A lysine on one of the target's helices sits at the centre of this site, with loops from both antibody chains gathered around it. The target is a bacterial 4Fe-4S ferredoxin-type domain-containing protein, or possibly one domain of it, and the binder is an antibody Fv. All structures and effects on binding here come from a prediction model, with nothing measured at the bench.

Target: MGYHEWKSCIDACLQCAAVCNHCAASCTQEDDVNMMANCIALDMQCAAVCYTAAQLMSMGSDKAKAMCVICAELCEACGNECGKHDMKHCQECSQLCLACAQECRKMAA

Starting Fv: VH: EVQLVESGGGLVQPGGSLRLSCAASGLTISEYKMRWVRQAPGKGLEWVSLISHDGHTKYADSVKGRFIISRHNSKNILYLQMNSLRAEDTAVYFCARMWTIDEGPVWGQGTAVTVSA VL: DIQLTQSPSFLSASVGDRVTITCRASQGIDDALAWYQQKPGRAPKLLIYAADKLQSGVPSRFSGSGSGTVFTLTISSLQPEDFATYYCQQSYSESMTFGQGTKLEIK

Computed backbone of the complex, before any changes:
């Protein structure tokens, strides 16, 4: 198992990490940032584990599947929370996080 | 099938009160950010109020302190309590779940509110 | 609040014409702009989201472009059913706002 075999999941994780960081940064621009606090916290966690999962998969680590289990759970949580907000960055983040969660579940199976 | 149906509009004198209702079917309103948007006769669209899934609310400056958004989760109904009504509040009021990437926006048909002496 | 200013406010054109409507935001809003069509007595209908993405079921003669502060809606070949008022709407902030509208009449 290695980089080439896991390429689809690696790309999904990197895209998800980028959009989660964009969403978190955009959420801090709200007048009342407290309404977005849960979304921001999940964005930051999701981005961190997505970068880590992509790294481990790229290296062919025997820990990559375990990290994808955690990544899938955080991506699903982030996607569900962001999807409850109707700003464009929240909806885009939700879409990409839920797609990433599906990729991570496939790789962990 | 997702539907939003507004009711409770009517004629009211300045200083009076009305409560608008928005009954939802095919979506659970407590899971989404829900909004009221209004349109004065011959004018454009103006956002009025919102309630987030976790219960946080926000209001346009023009209605702050006079309007109260709320919901009844088990009845799946969104409300707008409008107090101290003014002539400039005359409009058609829509409830909406705004755009999502997967589903697009859902708007009600609107309910008309007329404030005149 | 983020102000959106549309131009022109009124437009008259013939069937088959190419029509362009502009929306200017008072600050940068990335690509978080939508275009709506509204016919009299009806709720608004979404045409374009995320500045340039076509909503499902909307004819391909409609297109959007722009980012930051200036956005355009283009109808490449105007049809009789396109008579309506068009609104831009920002989805950048929770206090979403609409442009003042552009009324399009077909000659």
């Amino acid at each position: 198992m290695g980089y080439h075999e896991w390429k689809s999941c690696i790309d999904a994780c990197l895209q998800c990490a980028a959009v989660c960081n964009h969403c978190a940064a955009s959420c801090t621009q709200e007048d009342d940032v407290n309404m977005m606090a849960n979304c921001i916290a999940l964005d930051m966690q999701c981005a961190a584990v997505c970068y880590t999962a992509a790294q481990l998969m790229s290296m062919g680590s025997d820990k990559a599947k375990a990290m994808c289990v955690i990544c899938a759970e955080l991506c699903e949580a982030c996607g569900n929370e962001c999807g409850k907000h109707d700003m464009k960055h929240c909806q885009e983040c939700s879409q990409l996080c839920l797609a990433c969660a599906q990729e991570c579940r496939k790789m962990a199976a | 099938e997702v539907q939003l149906v507004e009711s409770g509009g009517g004629l009211v004198q300045p200083g009076g009160s009305l409560r608008l209702s928005c009954a939802a079917s095919g979506l659970t309103i407590s899971e989404y950010k829900m909004r009221w948007v209004r349109q004065a006769p011959g004018k454009g669209l103006e956002w009025v109020s919102l309630i987030s899934h976790d219960g946080h609310t926000k209001y346009a400056d023009s209605v702050k302190g006079r309007f109260i958004i709320s919901r009844h989760n088990s009845k799946n109904i969104l409300y707008l309590q409008m107090n101290s009504l003014r002539a400039e509040d005359t409009a058609v009021y829509f409830c909406a779940r705004m755009w999502t990437i997967d589903e697009g926006p859902v708007w009600g048909q609107g309910t008309a509110v007329t404030v005149s002496a | 609040d983020i102000q959106l200013t549309q131009s022109p406010s009124f437009l008259s054109a013939s069937v088959g014409d190419r029509v362009t409507i502009t929306c200017r935001a008072s600050q940068g809003i990335d690509d978080a702009l939508a275009w709506y069509q509204q016919k009299p007595g009806r709720a608004p209908k979404l045409l374009i989201y995320a500045a340039d993405k076509l909503q499902s079921g909307v004819p391909s003669r409609f297109s959007g472009s722009g980012s930051g502060t200036v956005f355009t809606l283009t109808i490449s070949s105007l049809q009789p059913e396109d008579f309506a008022t068009y609104y831009c709407q920002q989805s950048y902030s929770e206090s979403m706002t609409f442009g003042q509208g552009t009324k399009l009449e077909i000659k």

Numbering runs sequentially along each chain. Binder residues carry VH or VL, and all others are the target's. The central lysine is Lys88, and the starting Fv is our current lead.

The first mutant changes VH Arg35 to Gly, VH Ile101 to Val and VH Asp102 to Glu. The arginine forms a salt bridge with Asp86, the isoleucine lies against Gln91 and Gln95 with a backbone hydrogen bond to Gln91, and the aspartate grazes Gln95. Our model suggests that the set severely hinders recognition. No reliable pose emerges. The lost salt bridge is my suspect, though the mutations cannot be separated.

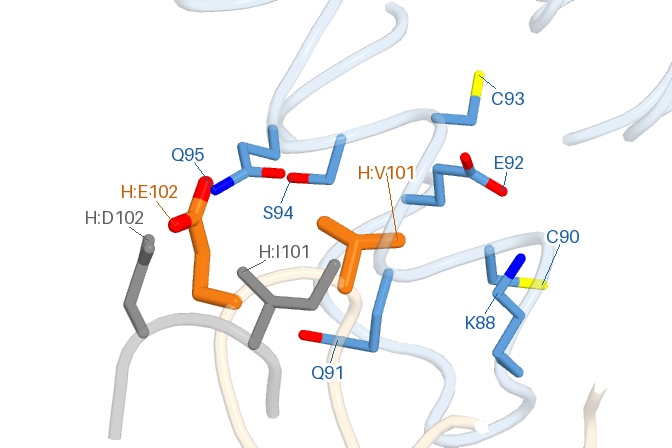
VH Ile101 to Val and VH Asp102 to Glu, overlaid on the lead's pose near Gln91 and Gln95, with old side chains gray, new ones orange and target residues blue. Each close-up shows one of several predicted models, with close polar atoms joined by dashes; the description keeps to bonds found in a majority of the models.

In CDR-L1, VL Asp30 hydrogen-bonds to His22. Assuming it becomes Asn, the predicted complex is far less stable and has no dependable geometry. The two side chains are almost the same shape, so the histidine probably prefers a charged carboxylate to an amide.

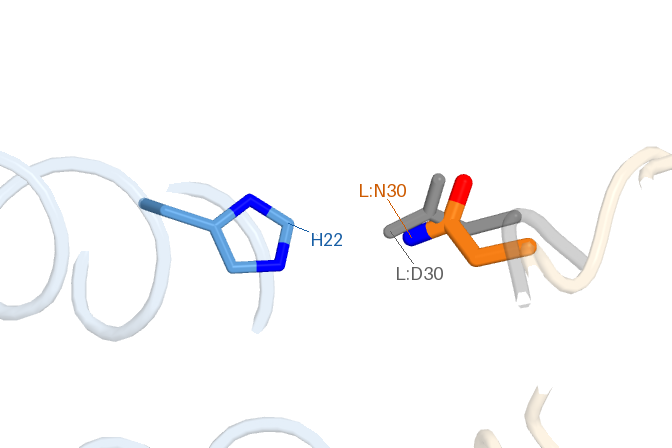
VL Asp30 to Asn beside His22.

Next, VL Asp30 to Met comes with VH Asp54 to Leu and VL Ser93 to Gly. Beyond the His22 bond, the old residues offer little: VH Asp54 brushes Met35, and VL Ser93 brushes Glu30 and Met87. When you put these in, predicted affinity falls steeply and the docking becomes uncertain. Removing the carboxylate at His22 could be enough, but the other mutations may contribute.

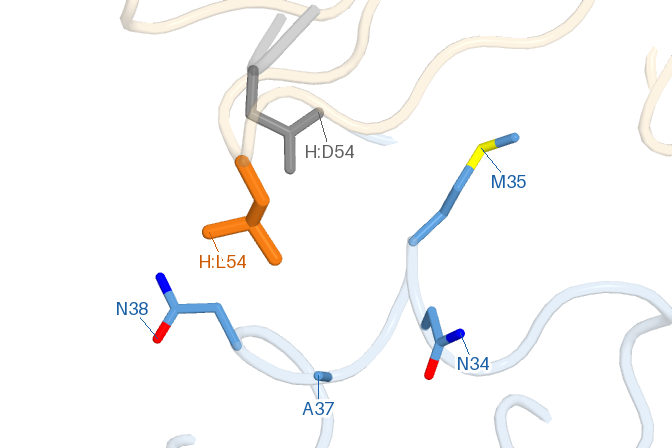
VH Asp54 to Leu near Asn34 and Met35.

Another mutant takes VH Thr100 to Asp, VL Asp31 to Phe and VL Ala50 to Ile. The threonine rests on Gln91, while both VL residues touch Lys88, the aspartate through a salt bridge. This form is predicted to perform far worse than the current lead, and the model cannot place it securely. Greasy bulk may be a poor exchange for the lysine's counter-charge.

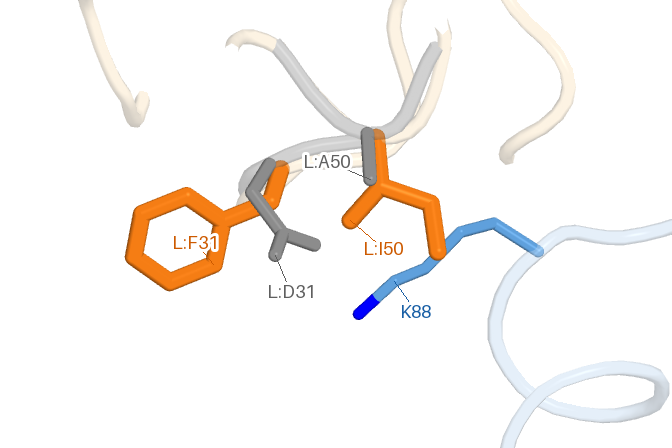
VL Asp31 to Phe and VL Ala50 to Ile around Lys88, overlaid on the lead's pose.

Now take VH His53 to Tyr with VL Ala32 to Gln. The histidine hydrogen-bonds to Glu81 and leans on Lys84 and His85, and the alanine sits against Lys88. The model suggests that the pair greatly weakens recognition, leaving no trustworthy pose. Both side chains grow, so crowding at either position is plausible.

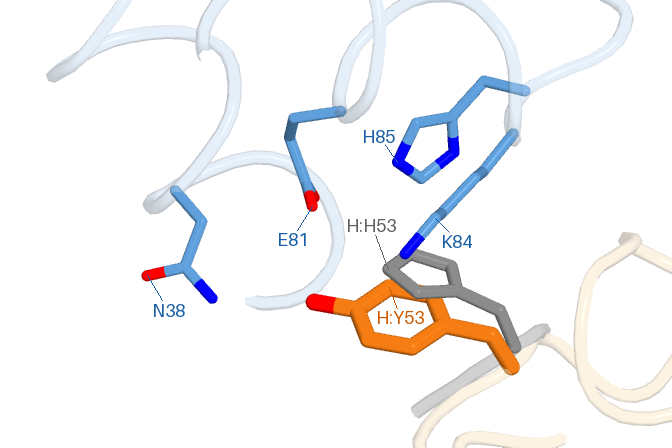
VH His53 to Tyr near Glu81, Lys84 and His85, overlaid on the lead's pose.

VH Ser52 only just reaches Met35. If it becomes Arg, the modelled complex is about as stable as before, so the lead stays. The arginine lies along Met35 and VH Lys33 gains a salt bridge to Asp86, but hydrogen bonds to Lys84 and Glu81 disappear. Gains and losses seem to cancel.

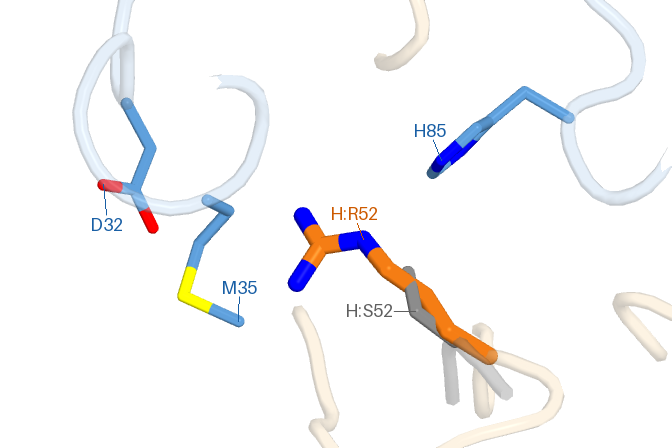
VH Ser52 to Arg with Asp32, Met35 and His85.

The next mutant combines VH His56 to Lys, VL Ala32 to Asp and VL Tyr92 to Glu. The histidine touches Met35, the alanine touches Lys88, and the tyrosine skims Gln29, Glu30, Met87 and His89. With these in place, computed affinity falls. VH Lys56 keeps the Met35 contact, VL Asp32 bridges to Lys88, and VL Glu92 makes a backbone hydrogen bond to His89. However, VH Lys58 loses its salt bridge to the target's Asp31, and VL Asp31 no longer packs against Lys88. These losses may outweigh the additions.

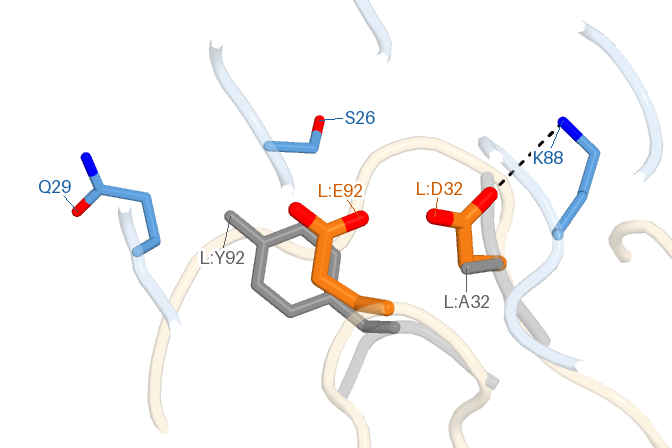
VL Tyr92 to Glu and VL Ala32 to Asp with Ser26, Gln29 and Lys88.

VH His53, the partner of Glu81, now goes to Trp, alongside VL Glu94 to Val. That glutamate touches Met35 and makes a backbone hydrogen bond to Glu30, despite their like charges. Against the target, this form is predicted to do worse than the current lead. The valine keeps the bond and nestles among Glu30, Met35 and Met87, whereas the tryptophan retains only Lys84. I suspect the larger ring, though it is not tested alone.

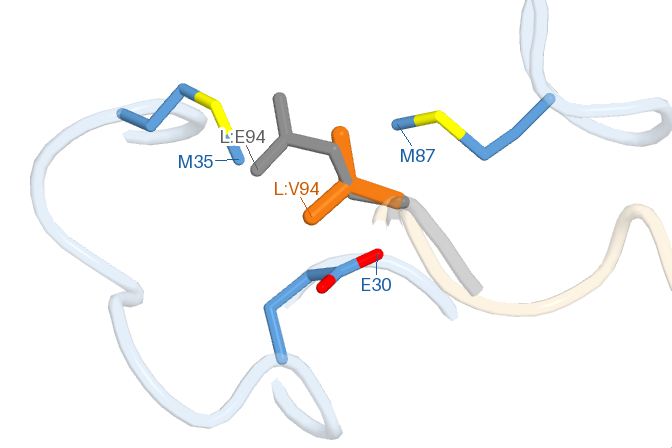
VL Glu94 to Val among Glu30, Met35 and Met87.

VH Glu31 makes glancing contact with Lys84. Our model suggests that changing it to Asp has little effect on recognition. The shorter acid is just as peripheral, which probably explains the tolerance, and it is not kept.

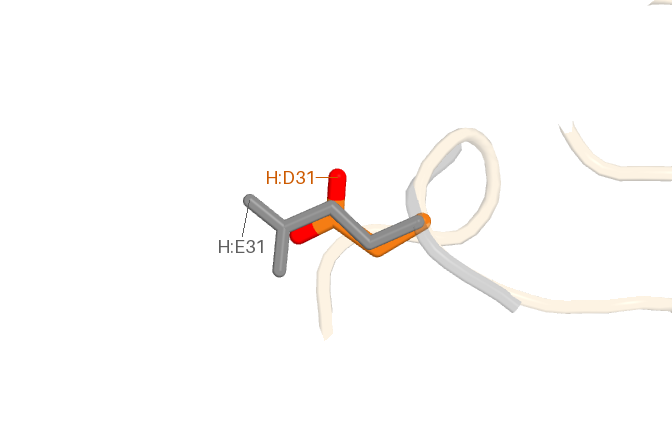
VH Glu31 to Asp, with no target residue close enough to draw.

We return to the residues beside Met35 and His22 with VH Asp54 to Trp and VL Asp30 to Arg. Assuming the binder acquires both, the predicted complex is much less stable, with no settled orientation. As with Asn and Met, His22 loses its acidic partner, although the tryptophan may also hurt.

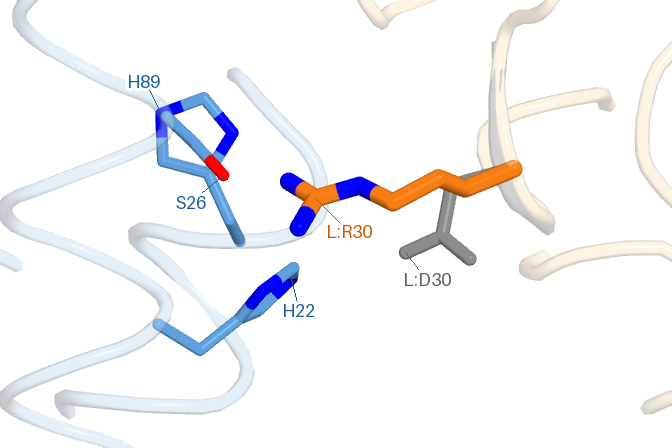
VL Asp30 to Arg near His22, Ser26 and His89, overlaid on the lead's pose.

Another combination is VH Thr100 to Gly, VL Asp31 to Thr and VL Tyr92 to His. These touch Gln91, pair with Lys88 and skim the His89 region, respectively. Put them in and expected affinity drops sharply, leaving the pose unresolved. Threonine is polar but cannot replace a salt bridge, which may be part of the reason.

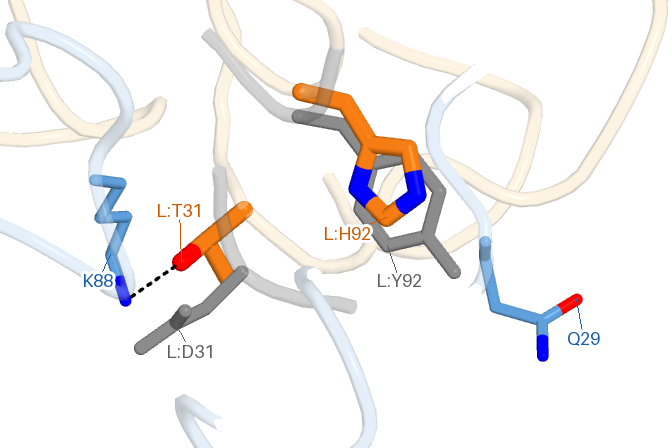
VL Tyr92 to His and VL Asp31 to Thr with Gln29 and Lys88.

VL Asp31 to Tyr changes that partner of Lys88 on its own. This form is predicted to perform far worse than the current lead, again without a credible pose. Taken with the Phe and Thr mutants, it argues that the lysine needs a negative charge here.

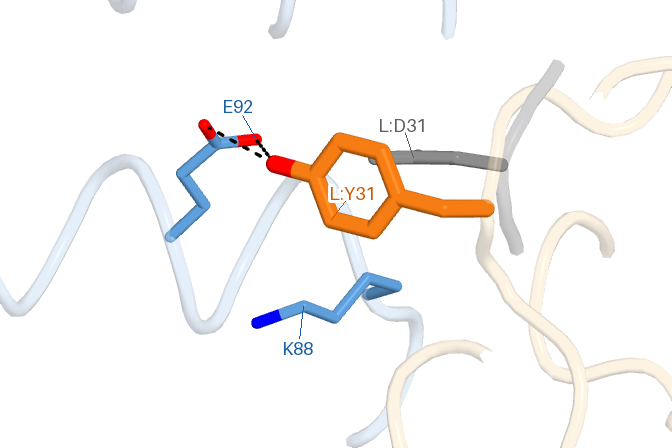
VL Asp31 to Tyr beside Lys88 and Glu92.

VH Glu31 to Asp, at the fringe by Lys84, reappears with VH Trp99 to Ser, which replaces a ring lying on Lys88 and Gln91. The model suggests that recognition is essentially unchanged, and the lead stays. The serine merely grazes Asp86 and Gln91, so the tryptophan apparently contributes less than its size implies.

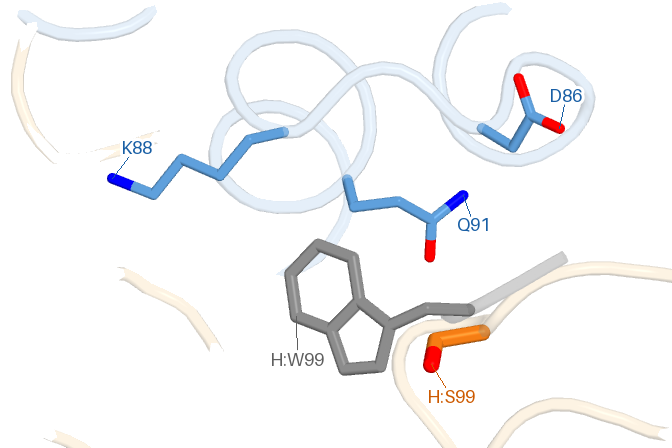
VH Trp99 to Ser near Asp86, Lys88 and Gln91.

Next come VH His56 to Tyr, VL Ser91 to Asp and VL Tyr92 to Met. The histidine rests on Met35, the serine shares a main-chain hydrogen bond with Lys88, and the tyrosine lies loosely near His89. With all three, the modelled complex is more stable, and this becomes the current lead. VH Tyr56 covers Asn34 and Met35, and VH Leu50 and VH Ser52 also close on Met35. VL Asp91 keeps the main-chain bond and adds packing against Lys88, while VL Met92 bonds to His89 through its backbone. The snugger fit seems to outweigh losing the VH Lys58 salt bridge, but no one mutation can take the credit.

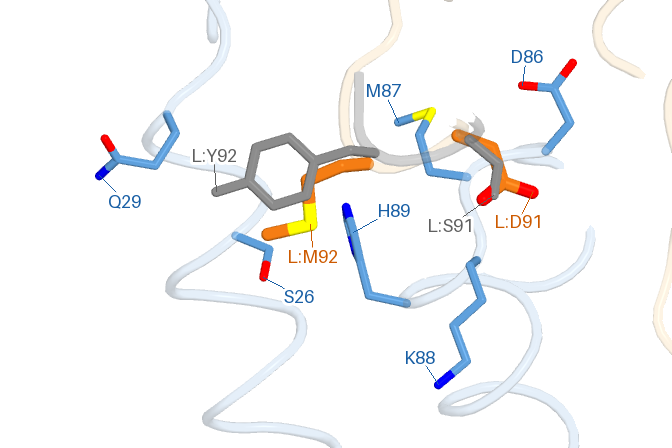
VL Ser91 to Asp and VL Tyr92 to Met with Ser26, Lys88 and His89.

On this background we try VH Glu31 to Leu, VH Arg35 to His and VL Met92 to Trp, altering contacts with Lys84, Asp86 and His89, respectively. When you introduce them, predicted affinity plunges and no convincing pose remains. Histidine is shorter than arginine and mostly neutral, so it is unlikely to sustain the salt bridge. The tryptophan could also crowd the interface.

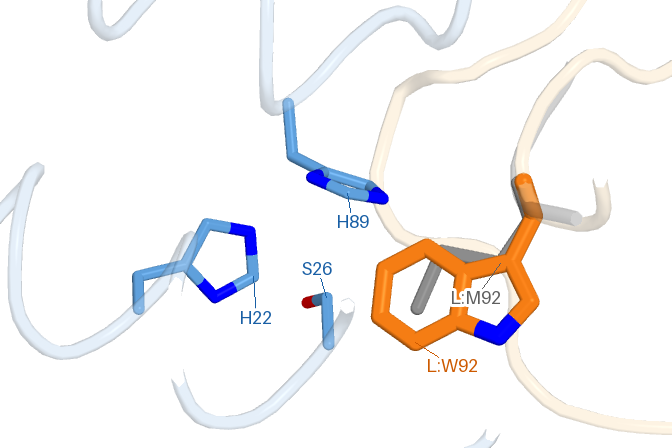
VL Met92 to Trp near His22, Ser26 and His89, overlaid on the lead's pose.

VL Ser93 to Gly, now alone, removes a side chain that scarcely meets Glu30 and Met87. This form is predicted to fare far worse than the current lead, with an uncertain pose. The contacts do not explain it. Glycine may loosen CDR-L3, whose backbone bonds to the target on either side.

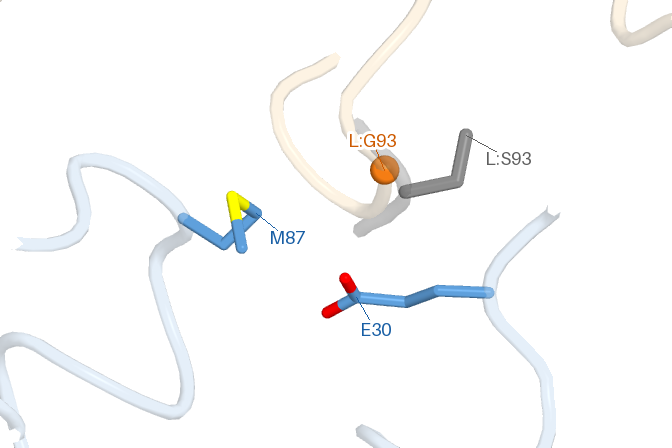
VL Ser93 to Gly near Glu30 and Met87.

In the current lead, VH Ile101 touches Gln95 and bonds to Gln91 through its backbone. Our model suggests that changing it to Tyr enhances recognition, and we carry it forward. The bond survives, and the ring spreads across Gln91, Ser94, Gln95 and Leu98. Covering more of the helix is the likely benefit.

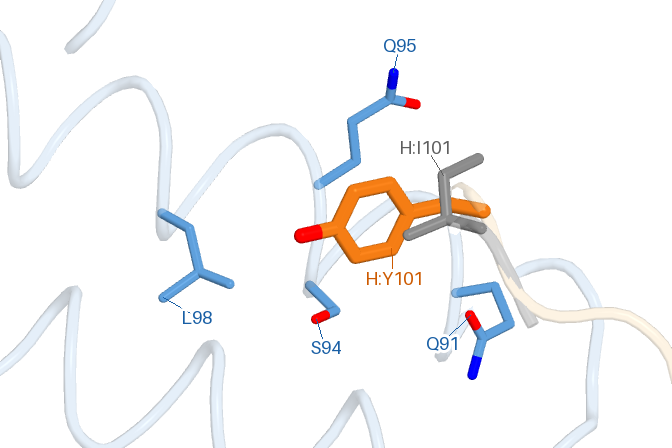
VH Ile101 to Tyr against Gln91, Ser94, Gln95 and Leu98.

VH Lys33 to Tyr is then paired with VL Glu94 to Ile. The lysine hydrogen-bonds to His85 and touches Asp86, while the glutamate lies against Met35 and Met87, close to Glu30. Assuming both changes, the predicted complex is more stable, giving a new lead. The tyrosine keeps the His85 bond and lies across Lys84, His85 and Asp86. The isoleucine keeps the backbone bond to Glu30, sheds the charge repulsion and suits the methionines. The VH Lys58 salt bridge returns, although VH His53 lets go of Glu81 and VH Tyr101 stops packing on Gln91. Either mutation could be responsible for the gain.

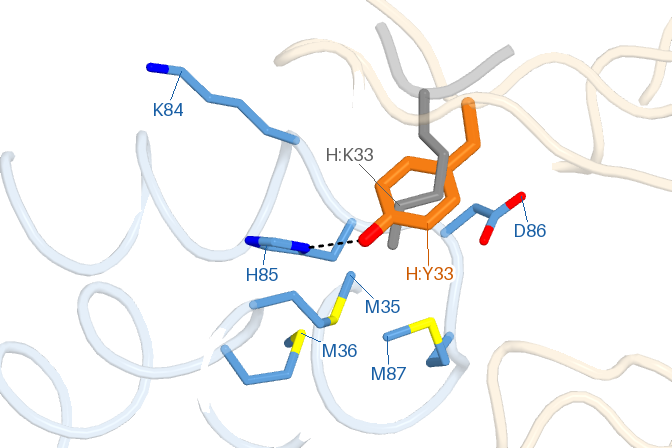
VH Lys33 to Tyr with Lys84, His85 and Asp86.

That mutant is the best overall, predicted to bind far better than the starting Fv, with a confidently modelled interface. It carries VH Tyr33, Tyr56 and Tyr101, and VL Asp91, Met92 and Ile94.

Final Fv: VH: EVQLVESGGGLVQPGGSLRLSCAASGLTISEYYMRWVRQAPGKGLEWVSLISHDGYTKYADSVKGRFIISRHNSKNILYLQMNSLRAEDTAVYFCARMWTYDEGPVWGQGTAVTVSA VL: DIQLTQSPSFLSASVGDRVTITCRASQGIDDALAWYQQKPGRAPKLLIYAADKLQSGVPSRFSGSGSGTVFTLTISSLQPEDFATYYCQQDMSISMTFGQGTKLEIK

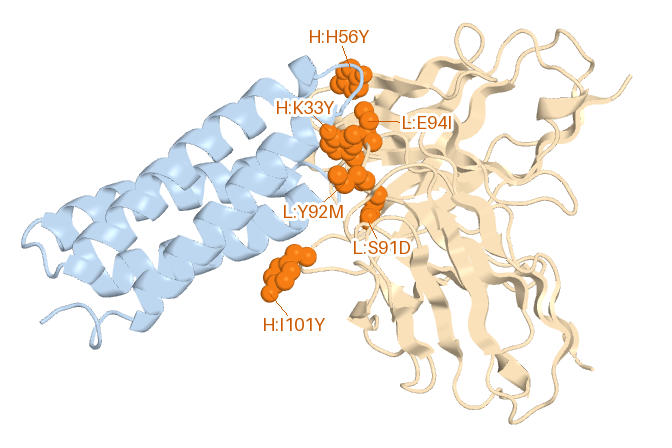
The final complex, with the target pale blue, the binder pale orange and side chains that differ from the start as orange spheres.

For this target, the predictions favor aspartates at VL 30 and VL 31, facing His22 and Lys88, and a serine at VL 93. Arginine at VH 35, opposite Asp86, also looks worth keeping, though it only changes alongside other mutations. Around these anchors, they favor tyrosine at VH 101 against the Gln95 helix. On the evidence of combined mutations, they also favor tyrosines at VH 33 by His85 and VH 56 by Met35, Asp at VL 91, Met at VL 92, and a branched hydrophobe at VL 94 beside Met35 and Met87. VH 31, 52 and 99 tolerate the changes tried. Avoid removing the anchoring charges or putting glycine at VL 93, and be wary of larger rings at VH 53 or extra bulk beside Lys88.